The target is a DUF3102 domain-containing protein from Leptospira, possibly a single domain of it. Its site is largely helical, offering nonpolar side chains for burial and polar groups along the neighbouring loops.

Target sequence: MGRFDSLTGKRPGSQKENSPLSYQDQKVRMIINLHESVIGGMKNVLQNAMALGEELHKIKENIGHGNWIPWIEKNLPFSERSARNYISIYKNRDSLNRQPIADLKSAIKFISAGSQDEKEINPKESFDPRMLFKKHYKGERLNLKERTVLKDFLTKEKEKILSKTKKRIGEIEKVLSDL

Starting binder: DEPFLTEQQFKILNALANILAEAIERMERAGLEETELYKDAVENFEYVMADLFRYLSQKEEIERRRGQ

A model of the two together, with the target as the first chain:
């Protein structure tokens, strides 16, 4: 019972290169390769994310509900939460252009530039930096995304304070120069 | 008067950010910070988060104007 080659420091039990992979093992290796292509920003990032999400969707549909999370944990180097995110990318694929895109940076620019007449729907995802600040101040742990959000907010607040202070000092200096 | 992303586009970028964040955290726990994959993932995460922050800034400004 091997795990796939994991970037979390736990390598799957070695698969001997001496035998052909079964269909299931080939599918899982493909998913891992697609995952690495997505996080590394390799060619066709969005197409690979959609393909990965589609394959996870198919597996989820064919596997019993109680078996999904254990299957992911046994076979994949990412969580069920990341699996949901890949499936979400697949389900929202109509907002993506299916042309090859060279890397993630280009994919992001294409998504941002290609905004079409989609009806705006209120986002449900909350980036509430004030709640995150309170959480941090209470000593609670923040994950990487939460820390990145809070850091961005605090950096922007610091810049606002510095800008206002610089403006006020300039006003004071002007008055002093007139005296 | 509209954010530069639709909700679908926001969902896609946010999903990518979540995938990248987990991958980065797993590689950090595994001591893999010197790998090219880790360095690429961190750079990619920063690019995605920058667009998410831009979206949030635009939403905040739009709501501020409507509150005047």
């Amino acid at each position: 019972m091997g795990r796939f080659d994991s970037l979390t420091g736990k390598r799957p039990g070695s698969q001997k290169e001496n035998s052909p992979l079964s269909y299931q093992d080939q599918k899982v290796r493909m998913i891992i390769n697609l995952h690495e292509s997505v996080i590394g920003g390799m060619k066709n990032v969005l197409q690979n994310a959609m393909a990965l999400g589609e394959e996870l969707h198919k597996i989820k549909e064919n596997i019993g509900h109680g078996n999904w999370i254990p299957w992911i944990e046994k076979n994949l180097p990412f969580s069920e939460r990341s699996a949901r995110n890949y499936i979400s990318i697949y389900k929202n694929r109509d907002s993506l252009n299916r042309q090859p895109i060279a890397d993630l940076k280009s994919a992001i620019k294409f998504i941002s530039a290609g905004s079409q007449d989609e009806k705006e729907i209120n986002p449900k995802e909350s980036f509430d930096p004030r709640m995150l600040f309170k959480k941090h101040y209470k000593g609670e742990r923040l994950n990487l995304k939460e820390r990145t959000v809070l850091k961005d907010f605090l950096t922007k607040e610091k810049e606002k304070i510095l800008s206002k202070t610089k403006k006020r000092i300039g006003e004071i200096e002007k008055v002093l120069s007139d005296l | 008067d509209e954010p530069f992303l639709t909700e679908q586009q926001f969902k896609i970028l946010n999903a990518l950010a979540n995938i990248l964040a987990e991958a980065i955290e797993r590689m950090e726990r595994a001591g893999l910070e010197e790998t090219e994959l880790y360095k690429d993932a961190v750079e990619n995460f920063e690019y995605v988060m920058a667009d998410l922050f831009r979206y949030l800034s635009q939403k905040e400004e739009i709501e501020r104007r409507r509150g005047q």

The binder initially lays its first helix along target S82, N85, Y86 and I89, and both of its helices touch target I39. All structures and all judgements of binding here come from computation, not from experiment.

Each round mutates the reference, meaning the best design so far, and is compared with it. Target residues are always labelled as such; all others are the binder's.

## Round 1

With N18->E + L20->M + M49->L, the modelled interaction gets much weaker, and the starting design stays the reference. In that design, N18 hydrogen-bonds to target K145, L20 rests against target I39, and M49 lies against target K145 and T148. The variant cannot be placed reliably, so its contacts are unknown. Even the conservative exchange of leucine and methionine alters branching and reach, but no single mutation can be blamed.

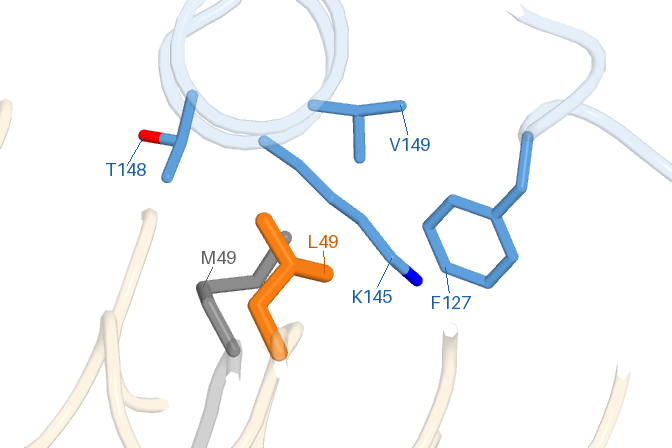
M49->L near target F127, K145, T148 and V149, with the old side chain gray, the new one orange and target residues blue. In every panel, a dashed line is a polar contact in that particular model; the text goes by what most predictions agree on, which may be fewer bonds.

## Round 2

L5->F + L20->F + A21->I makes the modelled interaction much weaker and is dropped. In the reference, loop residue L5 touches target S112, while A21 in the first helix grazes target L144 and K145. All three replacements add bulk, and no dependable complex emerges. Both this round and the last replace L20, so the surface at target I39 may prefer leucine, though neither isolates it.

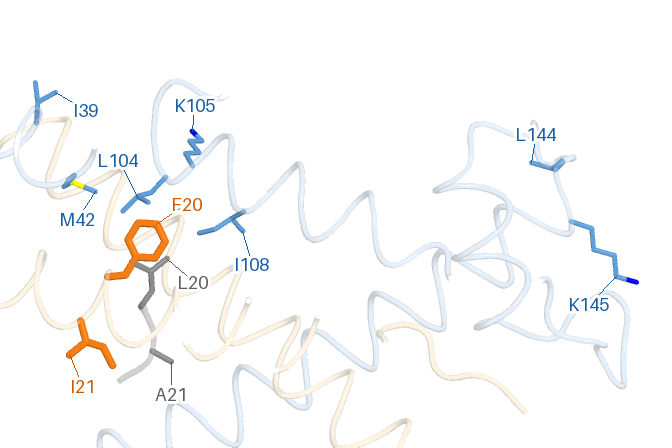
L20->F and A21->I near target I39, M42, L104, L144 and K145.

## Round 3

For A15->L + A21->L + D40->N, the modelled interaction gets stronger, and the variant becomes the reference. L15 keeps alanine's contacts with target N85 and I89 and extends to target S88, plausibly filling spare room. N40, in the second helix, adds a hydrogen bond to the backbone of target G40; unlike aspartate, its amide can act as a donor. L21 finds no lasting partner.

The binder also repositions, bringing L16 against target V45 and moving the Q9 hydrogen bond from target I111 to target Q99. The gain belongs to the set as a whole.

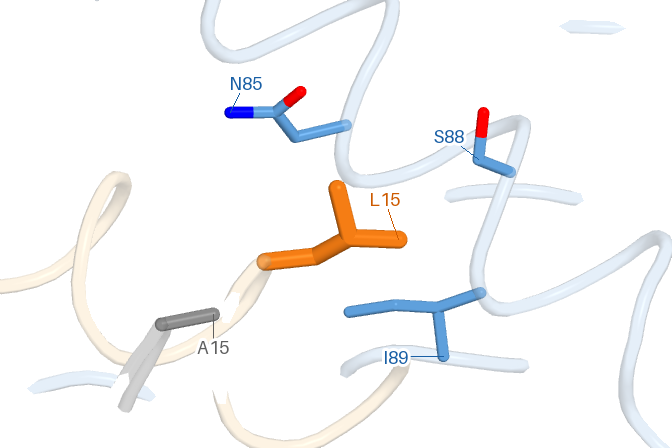
A15->L beside target N85, S88 and I89.

## Round 4

E46->F leaves the modelled interaction essentially unchanged and is not kept. The glutamate, in the second helix, has no regular partner, whereas the ring reaches target L154. However, the binder moves, losing the E43 salt bridge to target K105 and the contacts of F4 and R54 with target I111. These losses may cancel the benefit of the new nonpolar contact.

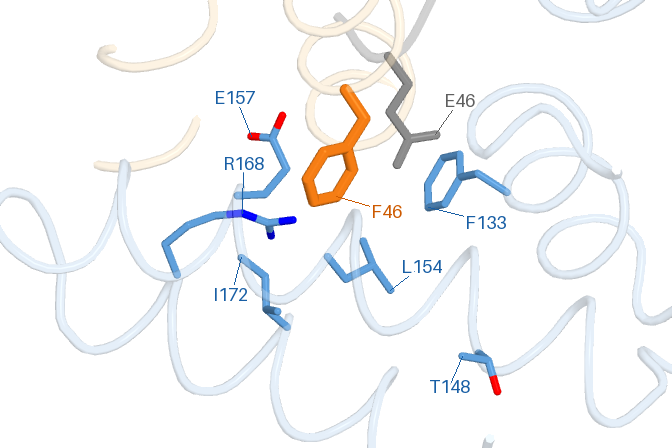
E46->F with target F133, T148 and L154 among the surrounding residues.

## Round 5

After N18->F + E28->S + E46->F, the modelled interaction is much weaker, so the reference stands. N18 only skims target R81 and N85, and neither glutamate engages the target consistently. The variant yields no trustworthy arrangement. Since E46->F alone is neutral, suspicion falls on the other two: a large ring may suit the polar surroundings of position 18 poorly, or serine may destabilize the helix.

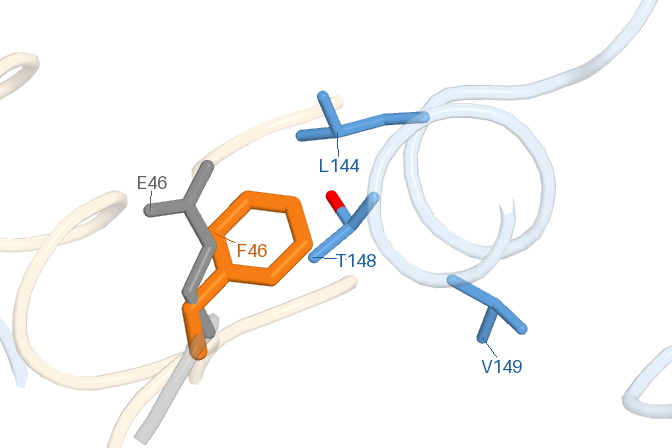
E46->F overlaid on the earlier design's pose, near target L144, T148 and V149.

## Round 6

N14->D makes the modelled interaction stronger and is carried forward. Neither residue has a persistent target contact from this spot in the first helix. The binder resettles, giving up the contacts of F4 with target I111, Q9 with target Q99 and N44 with target L104. These changes do not explain the gain, although longer-range attraction to the target's many lysines is a possibility.

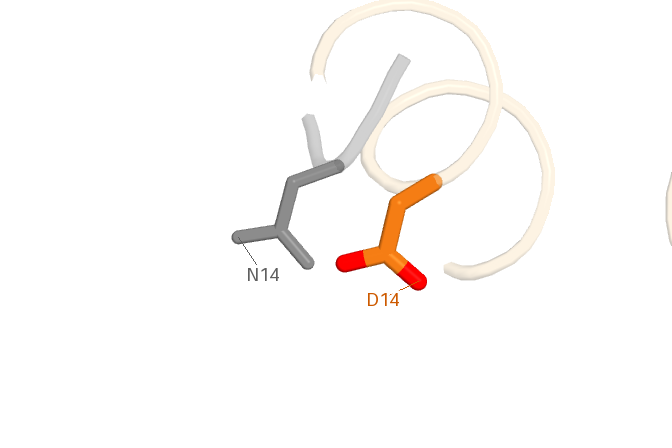
N14->D, with no target residue close enough to be drawn.

## Round 7

With L21->N + E43->F + F45->L, the modelled interaction gets much weaker, and the set is discarded. L21 merely brushes target L144 and K145, whereas N21 touches target N143 and hydrogen-bonds to the backbone of target K145. F43 reaches target M42 from a previously unengaged position, and L45 keeps target L144 but trades target T148 for target K145.

The binder shifts, and E25 also bonds to target N143. The added contacts do not account for the decline, a reminder that more contacts need not mean a better fit.

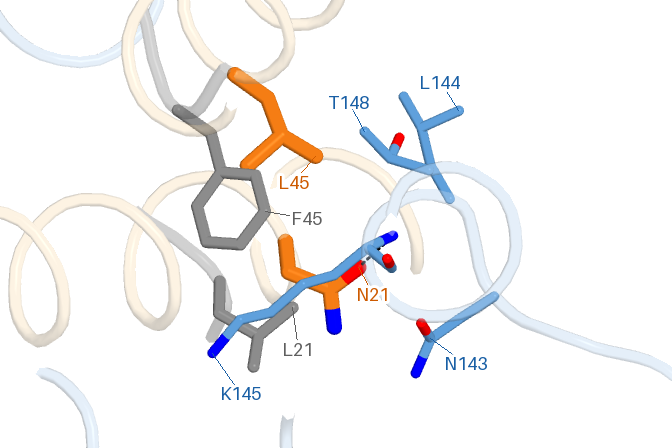
L21->N and F45->L beside target N143, L144, K145 and T148.

## Round 8

N18->D + L37->M + N44->K gives a stronger modelled interaction and becomes the reference. Where N18 only grazes target N85, D18 forms salt bridges with target K134 and K138. As the binder adjusts, D14 also pairs with target K134, so acids one helical turn apart face a basic patch.

In the second helix, M37 adds target G40 to leucine's contacts with target E36 and I39. K44 retains asparagine's hydrogen bonds to the backbone of target I39 and G41, adds one to that of target V38, and lies against target I39, M42 and V45. Lysine seems suited here because its amine can serve backbone carbonyls while its long stem covers nonpolar surface. The individual contributions cannot be separated.

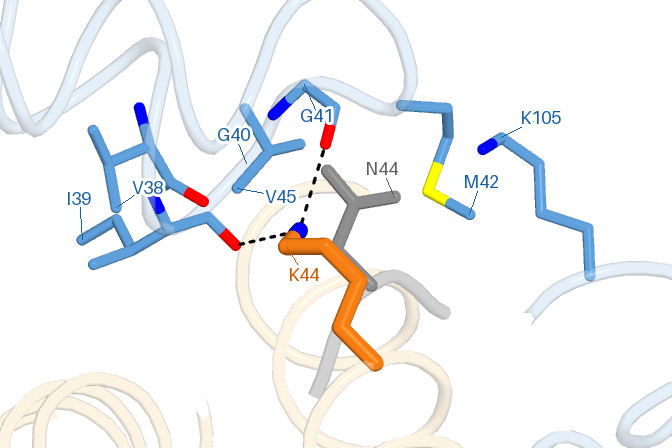
N44->K among target V38, I39, G40, G41, M42 and V45.

## Round 9

The modelled interaction gets weaker with M37->L + N40->Q + L52->K, and the reference is retained. L37 holds target I39 but lets go of target E36 and G40. The longer Q40 still touches target G40, yet loses the backbone hydrogen bond and the contact with target M42. Position 52 stays off the interface.

The binder also moves, breaking the D14 bridge to target K134 and the D18 bridges to target K134 and K138; D18 bonds to target N85 instead. The fit of one helix may therefore help position the other.

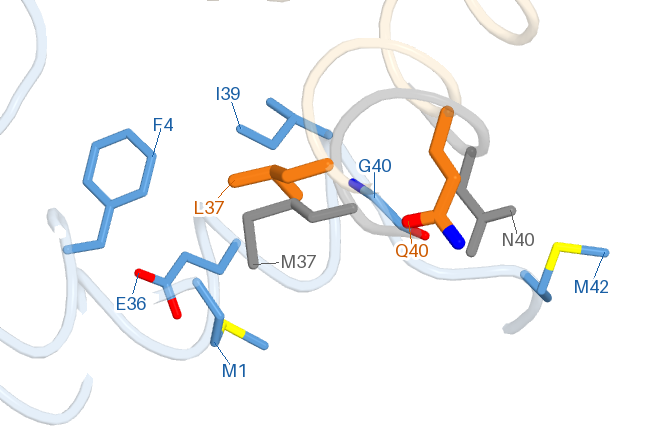
M37->L and N40->Q near target E36, I39, G40 and M42.

## Round 10

R26->E makes the modelled interaction much weaker and is rejected, with no credible complex predicted. R26, late in the first helix, hydrogen-bonds to the backbone of target P77 and leans on target F78. Glutamate is shorter, oppositely charged and unable to donate to a carbonyl, which probably removes this anchor. Here the loss traces to a single mutation.

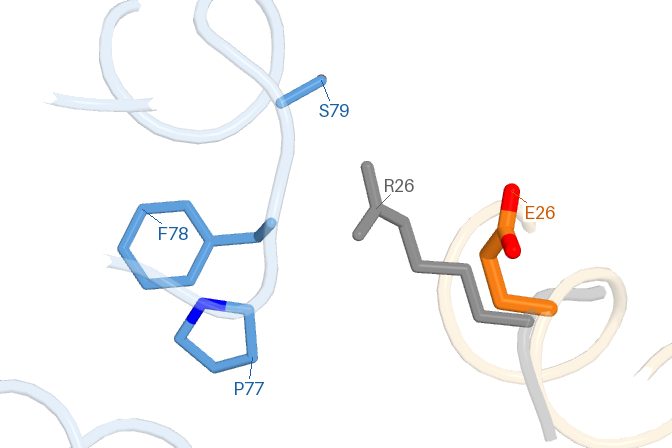
R26->E overlaid on the earlier design's pose, beside target P77, F78 and S79.

## Round 11

Under L13->I + I19->Q + L21->E, the modelled interaction gets much weaker, and none is kept. L13 has no stable contact in the reference, but I19 nestles against target S82, N85 and Y86, and L21 now touches target M131. Making those two positions polar plausibly raises the cost of burying them, though the variant's placement is too uncertain to show it.

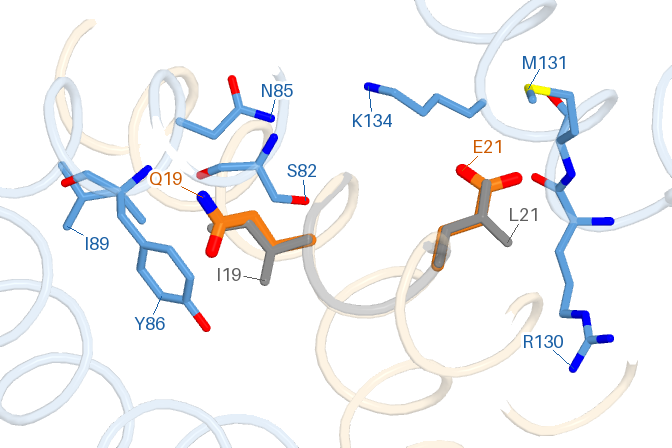
I19->Q and L21->E overlaid on the earlier design's pose, near target S82, N85, Y86 and M131.

## Round 12

Q9->I + M27->R + R54->Q leaves the reference in place, as the modelled interaction gets much weaker. Q9 lightly touches target S95 and Q99, M27 grazes target I39, and R54 has no regular partner. These sparse contacts do not explain why the variant has no reliable placement. M27 might support the binder's own fold, which arginine could disturb.

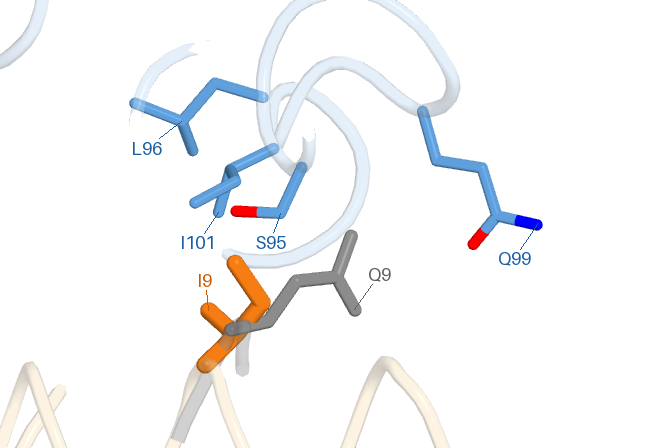
Q9->I overlaid on the earlier design's pose, near target S95, L96, Q99 and I101.

## Round 13

With M37->L + K39->E + A41->V, the modelled interaction is much weaker, and the set is dropped. No convincing complex forms. M37 covers target E36, I39 and G40, while K39 is unengaged. A41 sits close enough to target I39 for a hydrogen bond between their backbones, an approach that branched valine could obstruct. M37->L has now appeared in two losing sets, though never alone.

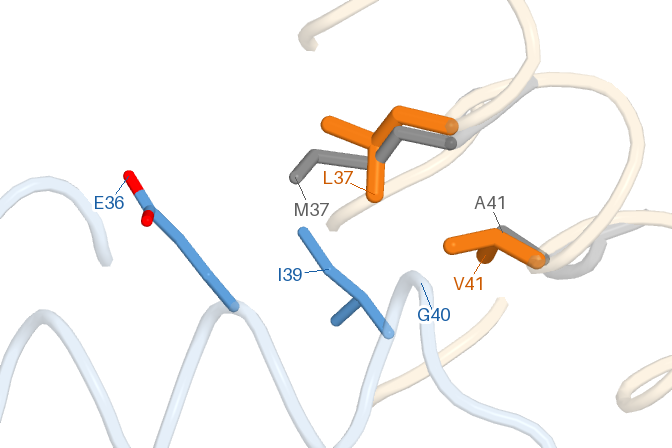
M37->L and A41->V overlaid on the earlier design's pose, beside target E36, I39 and G40.

## Round 14

E22->Q + R29->S + V42->K makes the modelled interaction much weaker and is not adopted. E22 hydrogen-bonds to the backbone of target S79 and the hydroxyls of target S79 and S82, a cluster of donors that a carboxylate should satisfy better than an amide. R29 has no lasting contact, and V42 skims target R130, which could repel lysine. With the variant's position unresolved, either explanation remains possible.

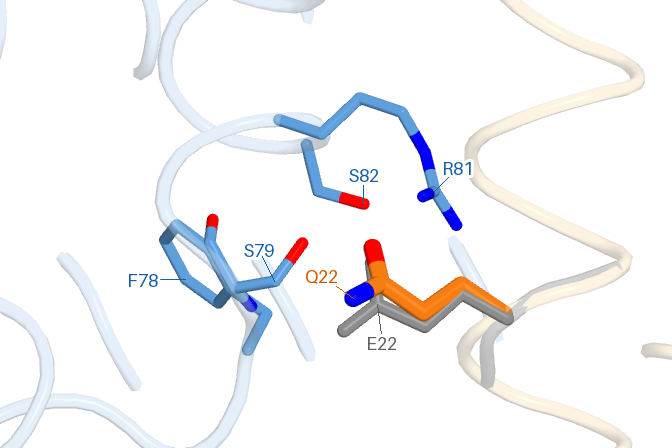
E22->Q overlaid on the earlier design's pose, beside target F78, S79, R81 and S82.

## Round 15

For K11->E + L15->I + L21->I, the modelled interaction gets much weaker, so the reference holds. K11 brushes target N92, L15 fits against target N85, S88 and I89, and L21 meets target M131. The variant cannot be located with confidence. Isoleucine matches leucine in size but branches nearer the backbone, so shape may matter here, although the charge reversal could also contribute.

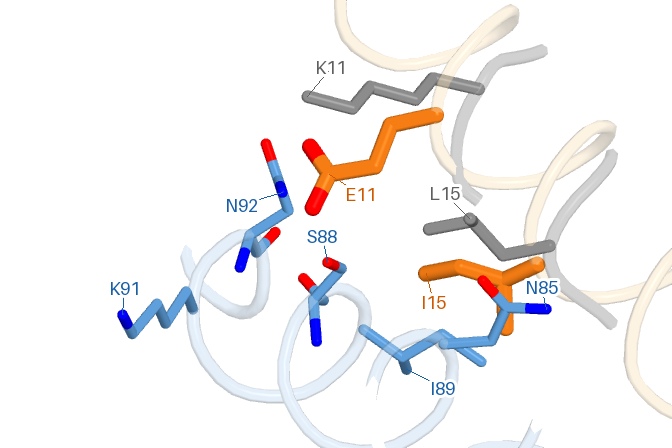
L15->I and K11->E overlaid on the earlier design's pose, near target N85, S88, I89, K91 and N92.

## Round 16

L5->W + R29->Y + A41->L produces a much weaker modelled interaction and is set aside, without a dependable bound structure. Neither L5 nor R29 engages the target steadily in the reference, whereas A41 makes its close backbone approach to target I39. As with valine earlier, a larger residue at 41 may crowd that spot, but both substitutions come with other mutations.

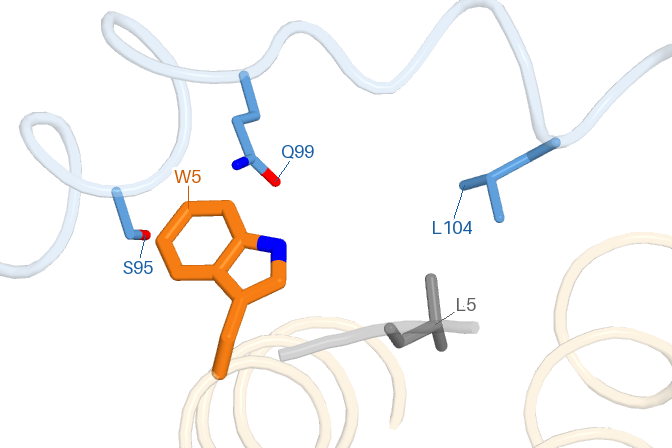
L5->W overlaid on the earlier design's pose, near target S95, Q99 and L104.

## Round 17

With Q8->E + K11->Q + K44->N, the modelled interaction gets weaker, and the reference is unchanged. E8 still touches target S95, and Q11 loses a faint contact with target N92. N44 keeps the backbone hydrogen bonds to target I39 and G41, but loses the one to target V38 and lysine's nonpolar contacts with target I39, M42 and V45.

The binder shifts: A41 gains contact with target I39, while M37 leaves target G40 and N40 leaves target M42. This supports a role for lysine's reach without isolating it.

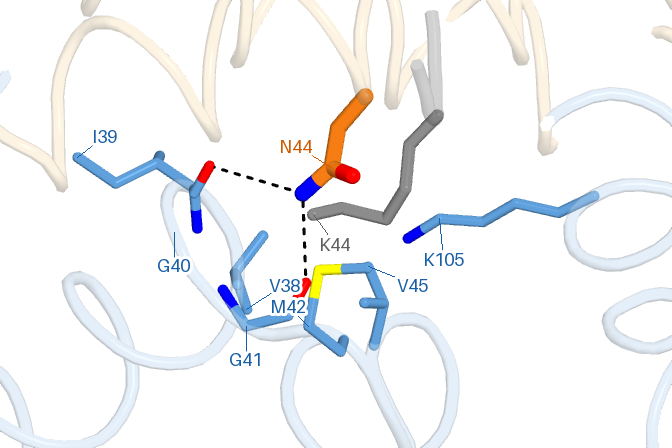
K44->N among target V38, I39, G40, G41, M42 and V45.

## What the predictions favor

The best design comes from round 8 and carries N14->D + A15->L + N18->D + A21->L + L37->M + D40->N + N44->K. Its modelled interaction is much stronger than the starting design's, and its interface is predicted with confidence.

Final binder: DEPFLTEQQFKILDLLADILLEAIERMERAGLEETEMYKNAVEKFEYVMADLFRYLSQKEEIERRRGQ

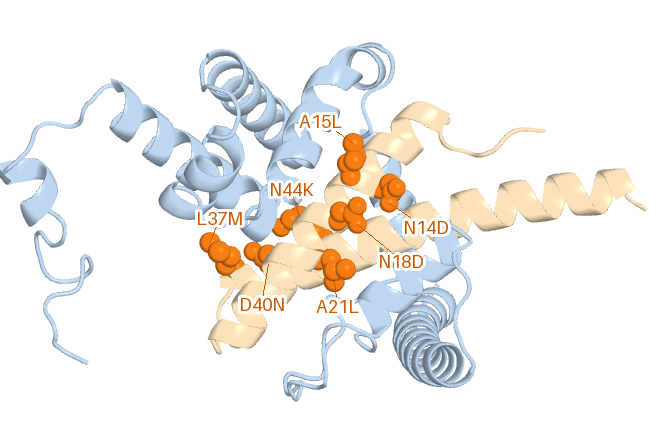
The final complex, with the target pale blue, the binder pale orange and side chains that differ from the start as orange spheres.

Along the first helix, the predictions favor aliphatic residues: I12, L15 and I19 against the target surface from S82 to L96, L16 at target V45, L20 at target I39 and L21 at target M131. Short acids at 14 and 18 complement target K134 and K138. E22 accepts hydrogen bonds from target S79 and S82, and R26 holds the backbone of target P77.

On the second helix, they favor flexible M37, the short amide of N40, small A41 and long K44 around the target stretch from V38 to V45. F45, M49, F53 and L56 provide nonpolar cover for target R130, F133, K134 and Y137.

The clearest thing to avoid is an acid at 26, and a ring at 46 brings no predicted benefit. Evidence from combined mutations also argues, less firmly, against bulk at 41, polar residues at 19 and 21, isoleucine at 15, removing the charge at 22 and shortening K44.